The site on this Bacteroidota ATPase posed a mixed chemical problem. A binder had to satisfy the backbone of an exposed strand, cover hydrophobic side chains on that strand and an adjacent helix, and accommodate charges of both signs. Structures and outcomes alike were computed rather than measured, with each effect inferred by comparing modelled interfaces.

Target sequence: MSKALILEYLYNVEAVKIWTALTDNNEIKKWFFQLKDFKPKIGYKFDFSGGPEQGPHYLHLCEITELVEGRKLAYTWRYDGYPGNSEVCWELFEKAGQTRVVITHTGLETFSENGENFSKGSFKAGWTYFLSNALKNYLANKQ

Starting minibinder, 70 residues: RKEAFMSPAAKEAFAEIKAADPDAELEYVLRISDEETGEYYYHFFFKGKGSPVTVVVWEEDGEDYYRIEN

A model of the two together, with the target as the first chain:
Amino acid sequence: MSKALILEYLYNVEAVKIWTALTDNNEIKKWFFQLKDFKPKIGYKFDFSGGPEQGPHYLHLCEITELVEGRKLAYTWRYDGYPGNSEVCWELFEKAGQTRVVITHTGLETFSENGENFSKGSFKAGWTYFLSNALKNYLANKQ
Amino acid sequence: RKEAFMSPAAKEAFAEIKAADPDAELEYVLRISDEETGEYYYHFFFKGKGSPVTVVVWEEDGEDYYRIEN
Repeated sequence: MSKALILEYLYNVEAVKIWTALTDNNEIKKWFFQLKDFKPKIGYKFDFSGGPEQGPHYLHLCEITELVEGRKLAYTWRYDGYPGNSEVCWELFEKAGQTRVVITHTGLETFSENGENFSKGSFKAGWTYFLSNALKNYLANKQ
Repeated sequence: RKEAFMSPAAKEAFAEIKAADPDAELEYVLRISDEETGEYYYHFFFKGKGSPVTVVVWEEDGEDYYRIEN
């Protein structure tokens, strides 16, 4: 069983608003990556380009593996042209109008031969940015 | 994962941070866990501060330890 990298952040926002931000492509593209389309359906495949601000971008290939409406979204996460496969799992835990969002990323060790941009540290930095900046600011400005 | 967001060690570390800077206003907290090493981190983000205060937490022989980085 693969060891996980886990990031957690508590938002002062109801889970339904966060769930929409994770699953509606009109919202996803405002804070996350530019996906051509997204449908919250097990087996749905999507892709997007992303990478460090100064450097190469990589084509991400993903397939949804778990879906519990309003609570859990998981998908595979691999790179076109590179060995390895991983899984990203988003979970929402709502209490008293606040929502704890948990990202669990497993299988990062399978990228070990792909270079520094695929290091655990790079993924920590990327997820930290999305949770503490991009998603936070998007939710704060969302009407 | 229903566990408490701030562990006793994190709460103790936060109290130490507040004692050193009583006027600091906490804005948000990020928790990062690494199952491979068993260590976990908190980033405490304070209003008007450009950088978070980081608290590293780890366990040795059943006891929790922490280190405040600034």

In the starting model, the binder's first strand paired with target I6 and E8, and the loop after it reached target K3, A4 and K120. All mutations were made in the binder.

## Candidate 1: K2Y

Variant K2Y gave rough parity in predicted affinity. The loop lysine had only grazed target R100, whereas tyrosine lay against target L10, and binder R1 picked up target Q98. The new contacts brought no clear benefit, so the start remained the running best.

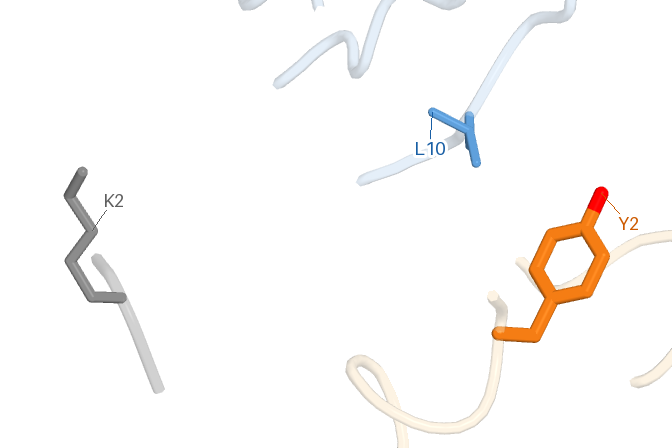
K2Y near target L10, with the old binder laid onto the new pose, the old side chain gray, the new one orange and the target residue blue. Only one of the repeated predictions is pictured each time, with dashes for its possible hydrogen bonds; a bond that most other predictions lack is treated as absent in the text.

## Candidate 2: Y28T

Introducing Y28T produced a large improvement in predicted binding. On the first strand, tyrosine had rested against target Y9 and K136. Threonine kept the Y9 contact and hydrogen-bonded to the backbone of target L10. Binder V29 also formed a backbone hydrogen bond with L10, and binder L30 reached target L7. A small, strand-favoring residue probably let the pairing extend. Y28T was carried forward.

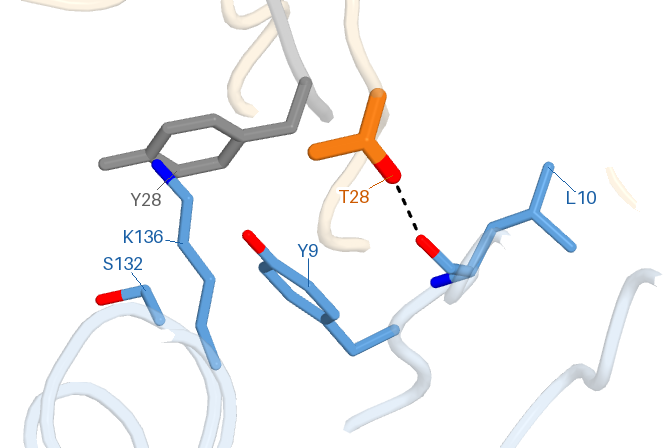
Y28T with target Y9, L10, S132 and K136.

## Candidate 3: V29I

What V29I did, basically, was leave modelled binding as it was. This first-strand position bonded to target L10 through its backbone, which isoleucine did just as valine had. The running best stood.

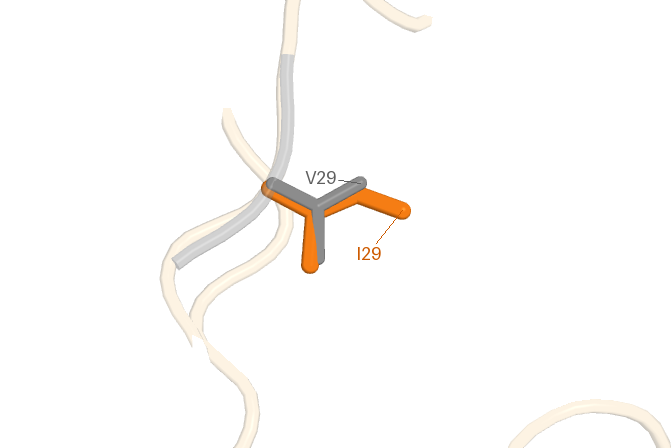
V29I, with no target residue close enough to draw.

## Candidate 4: A4E

The A4E variant was expected to bind about as tightly as the running best. Neither residue made steady contact with the target from this loop, so the added charge apparently had little to act on. Alanine was kept.

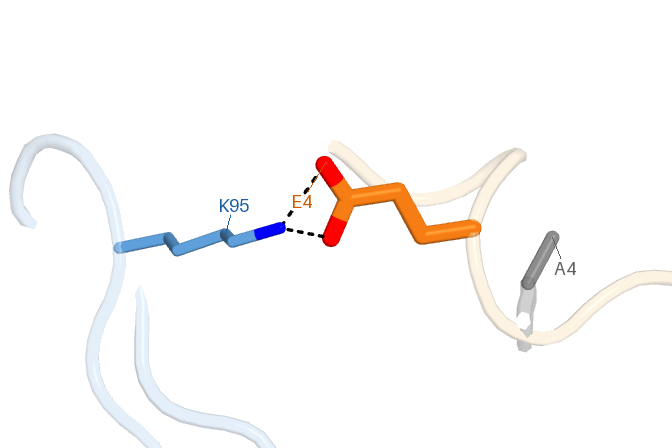
A4E with target K95.

## Candidate 5: F5R

Variant F5R showed a loss of predicted affinity. The loop phenylalanine had leaned on target E8 and R100, while arginine only brushed E8. Repulsion from R100 may have outweighed any attraction to the glutamate. The mutation was dropped.

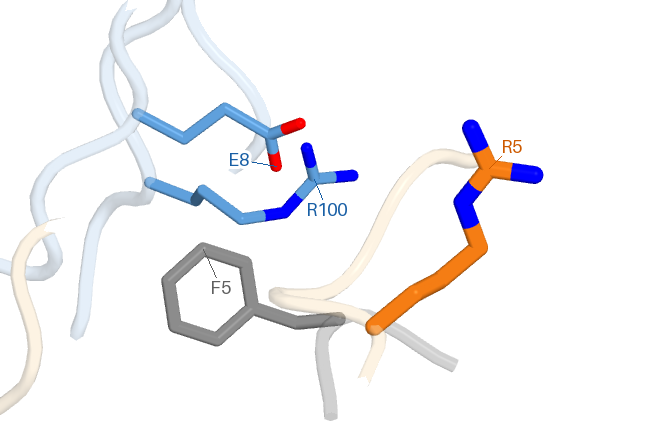
F5R with target E8 and R100.

## Candidate 6: R31Q

With R31Q came a decline in predicted binding. Glutamine preserved the first strand's backbone bond to target E8 but lost arginine's salt bridge and packing with that residue. The bond between binder V29 and target L10 also disappeared. A neutral amide seemed a poor replacement opposite a carboxylate, and arginine stayed.

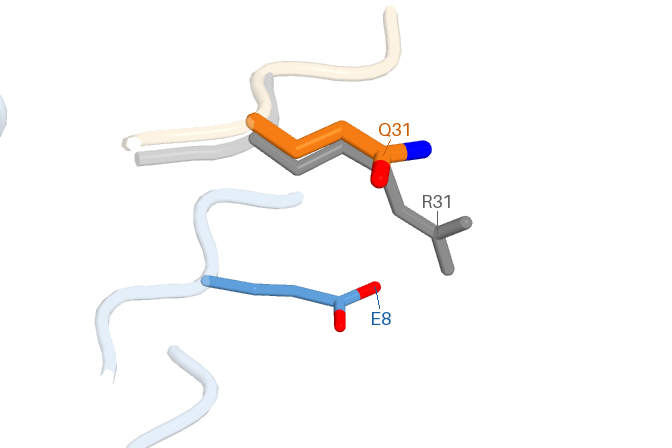
R31Q with target E8.

## Candidate 7: E35Y

The effect of E35Y was to reduce computed binding. The loop glutamate had touched target K3, A4 and I6, and had hydrogen-bonded to the A4 backbone through both main chain and side chain. Tyrosine retained only the packing against A4 and I6, suggesting that the polar bonds anchored this loop. Glutamate was retained.

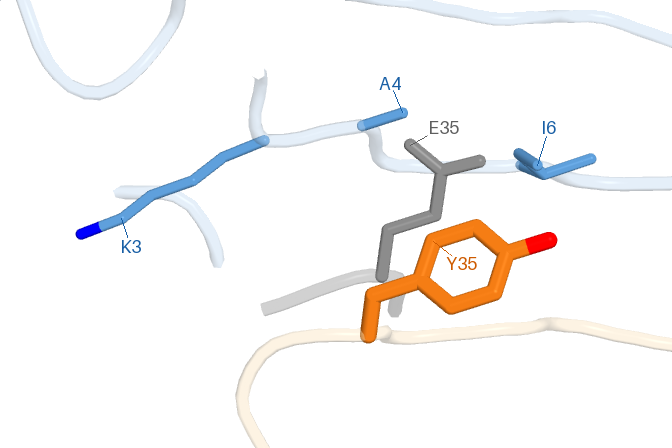
E35Y with target K3, A4 and I6.

## Candidate 8: Y40V

Compared with the running best, Y40V was expected to bind more tightly. This second-strand position had no steady target contact before or after. Elsewhere, binder L30 lost target L7, and binder R31 came near the like charge of target R100. These contacts did not explain the gain. Y40V joined Y28T in the running best.

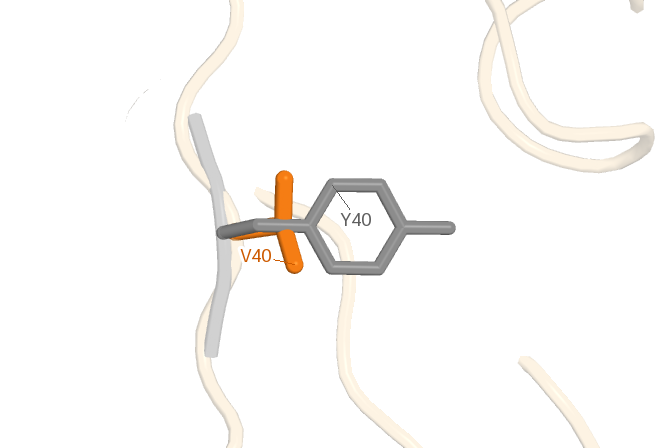
Y40V, with no target residue within drawing range.

## Candidate 9: V29L

For variant V29L, predicted affinity was about level. Leucine gave up the backbone bond to target L10 and only skimmed target E8, Y9 and L10, while binder F45 settled against target Y9 and S132. The changes may have offset each other. Valine stayed.

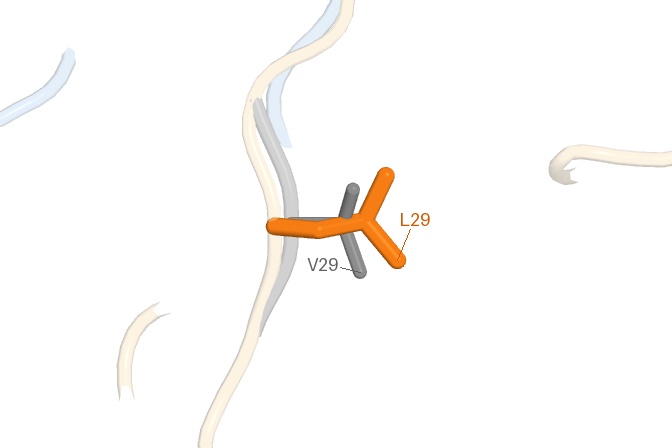
V29L, with no target residue near enough to show.

## Candidate 10: E27D

Introducing E27D brought no appreciable shift in predicted binding. The first-strand glutamate had scarcely reached target N12 and K136, whereas aspartate formed a salt bridge with K136. That pair perhaps earned little more than it cost to displace water. It was not adopted.

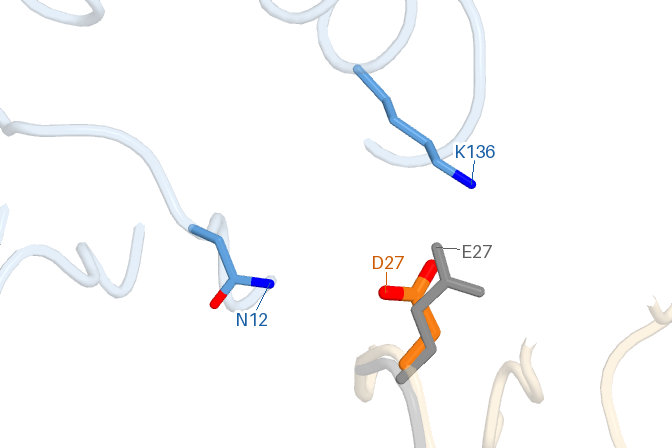
E27D with target N12 and K136.

## Candidate 11: F5M

What F5M did was boost modelled binding. Methionine lay against target E8 and R100, as phenylalanine had. Binder F45 gained target Y9 and S132, while binder V29 lost its backbone bond to target L10. V29L had made a similar trade without benefit, so the fit of the flexible, uncharged methionine may have made the difference. F5M was carried forward with Y28T and Y40V.

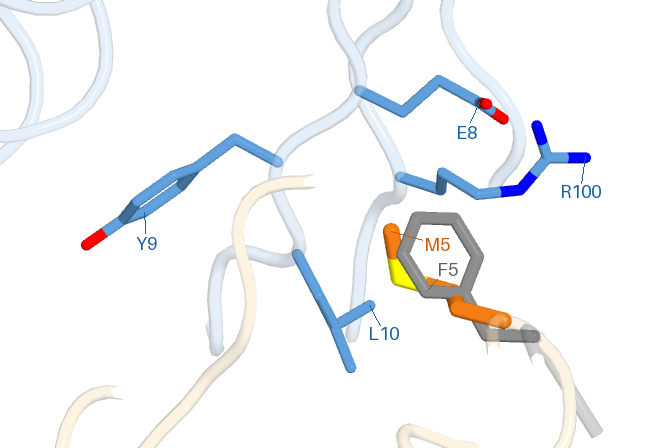
F5M with target E8, Y9, L10 and R100.

## Candidate 12: R31Q

On the updated running best, R31Q was expected to bind far more weakly. Glutamine held both the backbone bond and the packing with target E8, but not the salt bridge. Binder M5 also lost E8, and binder F45 left target Y9 and S132. Losses in both backgrounds pointed to the value of the charge pair, and arginine again stayed.

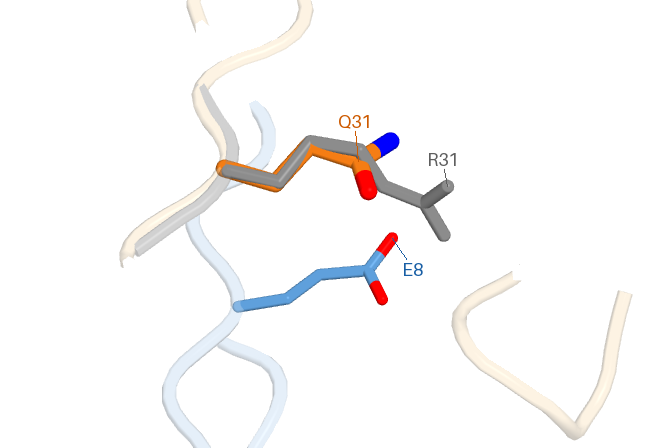
R31Q beside target E8.

## Candidate 13: I32A

Variant I32A registered a large loss of predicted affinity. From the first strand, alanine still touched target L7 and K124, but a methyl group presumably buried much less surface between the target's strand and helix. New contacts from binder E27 to target K136 and binder L30 to target L131 did not compensate. Isoleucine was kept.

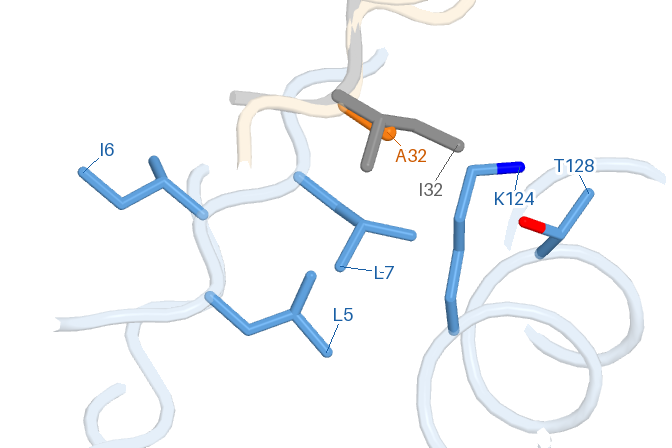
I32A with target L5, I6, L7, K124 and T128.

## Candidate 14: V29N

Introducing V29N led to a steep decline in computed binding. Both residues made only glancing contact with target E8, Y9 and L10, although binder M5 lost E8 and binder L30 gained target L7. The contacts explained little. Since isoleucine and leucine had been tolerated, the binder's strand may have needed a hydrophobic side chain here for support. Valine remained.

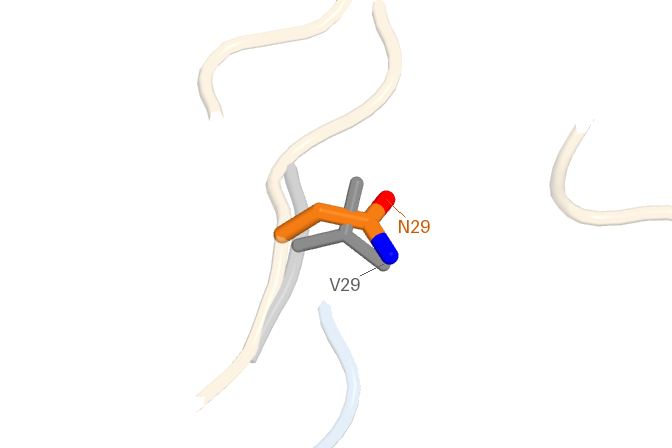
V29N, with no target residue close enough to appear.

## Candidate 15: S33R

S33R, in essence, reduced predicted binding. Arginine kept serine's backbone bond from the first strand to target I6 and added packing there. Binder E27, V29 and L30 gained contacts too, but binder M5 came away from target E8 and R100. The larger residue may have shifted the binder into a poorer overall fit. It was set aside.

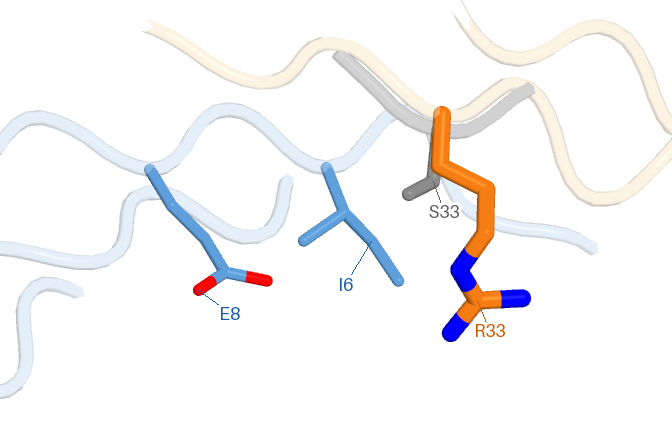
S33R with target I6 and E8.

## Candidate 16: E36K

Weaker binding than the running best was expected for E36K. Lysine maintained the loop's contact with target K3 but lost the salt bridge to target K120. A positive charge probably suited these lysine neighbors poorly, and glutamate stayed.

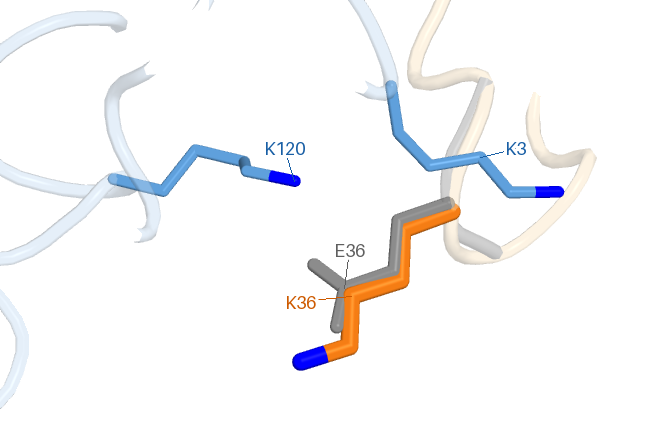
E36K with target K3 and K120.

## Candidate 17: F45I

Variant F45I lost predicted affinity. From the second strand, phenylalanine had spanned target Y9 and S132, whereas isoleucine reached only Y9. Binder M5 lost target E8 and R100, and new contacts by binder E27, V29 and L30 did not restore the balance. The running best was unchanged.

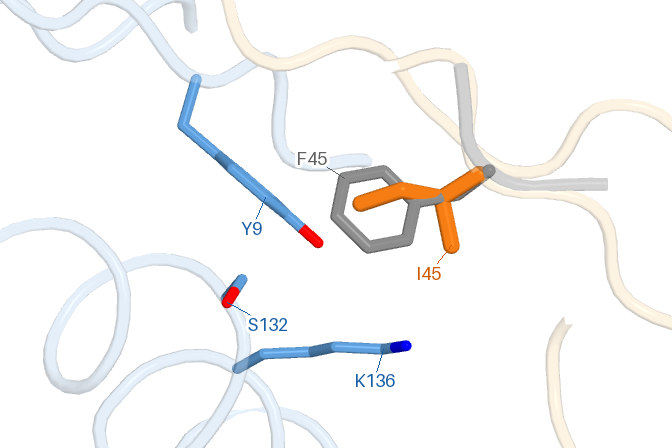
F45I with target Y9, S132 and K136.

## Candidate 18: F45L

With F45L came a sharp decline in modelled binding. Leucine lost target S132 and merely grazed target Y9 and K136. Binder M5 again lost its packing, despite gains at binder E27 and L30. Together with F45I, this suggested that the broad aromatic ring supplied a fit that smaller aliphatic groups could not. Phenylalanine was retained.

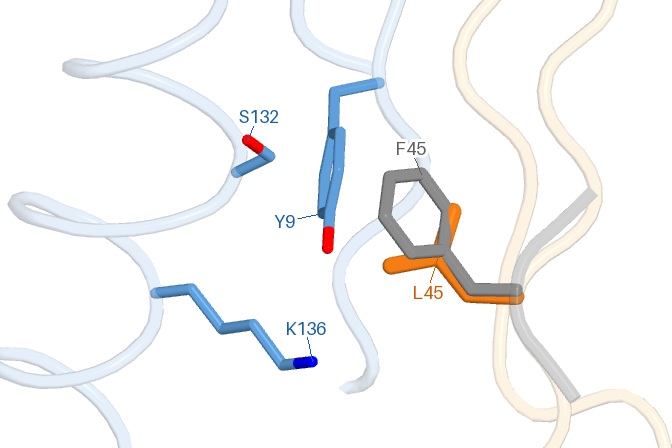
F45L with target Y9, S132 and K136.

## Candidate 19: E36R

What E36R did was weaken predicted binding. The salt bridge to target K120 vanished, and arginine made only marginal contact with target K3 and K120. Both positive replacements thus supported a preference for an acid in this loop. The mutation was not kept.

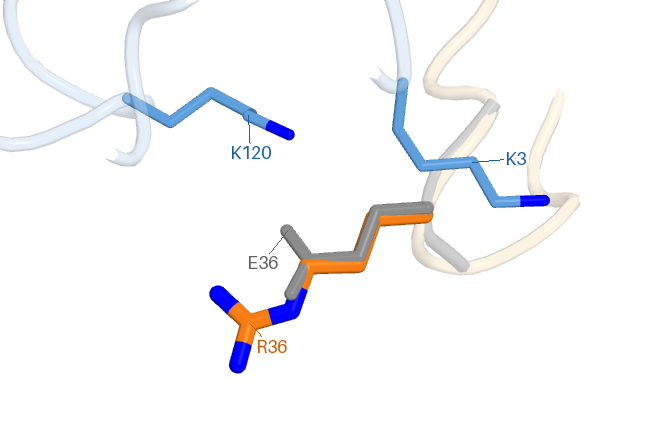
E36R with target K3 and K120.

## The overall best and what the target favored

The best design was Y28T+Y40V+F5M. It was predicted to bind far better than the start, and its interface was modelled with confidence.

Final sequence: RKEAMMSPAAKEAFAEIKAADPDAELETVLRISDEETGEVYYHFFFKGKGSPVTVVVWEEDGEDYYRIEN

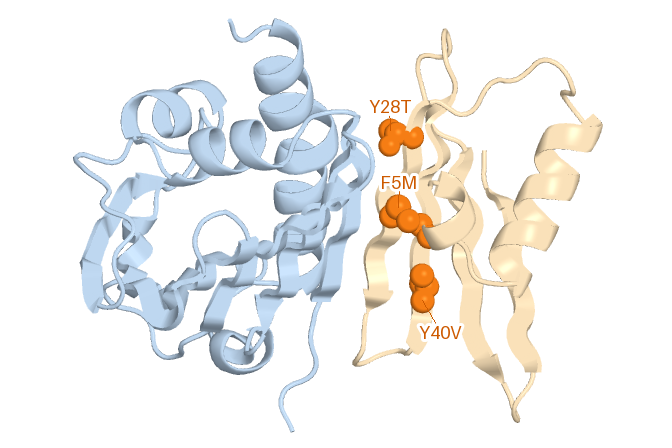
The final complex, with the target pale blue, the binder pale orange and the side chains that differ from the start as orange spheres.

The predictions favored a binder strand paired through the backbones of R31 and S33 to target E8 and I6. Along it, they favored threonine at 28 to bond with the target L10 backbone, arginine at 31 to pair with target E8, and a substantial hydrophobic residue at 32 against target L7 and K124. Binder L30 against target Y9 and T128, and binder D34 bridging to target K120, also lined the interface but were never varied.

Around that strand, the preferred binder had methionine at 5 over target E8 and R100, glutamate at 35 to bond with the target A4 backbone, an acid at 36 for target K120, and an aromatic ring at 45 across target Y9 and S132. Hydrophobic residues at 29 and valine at 40 were favored despite little side-chain contact with the target.

The predictions argued against positive charge at binder positions 5 and 36, glutamine at 31, tyrosine at 28 or 35, arginine at 33, asparagine at 29, and smaller side chains at 32 or 45. An added contact alone was an unreliable sign of tighter predicted binding.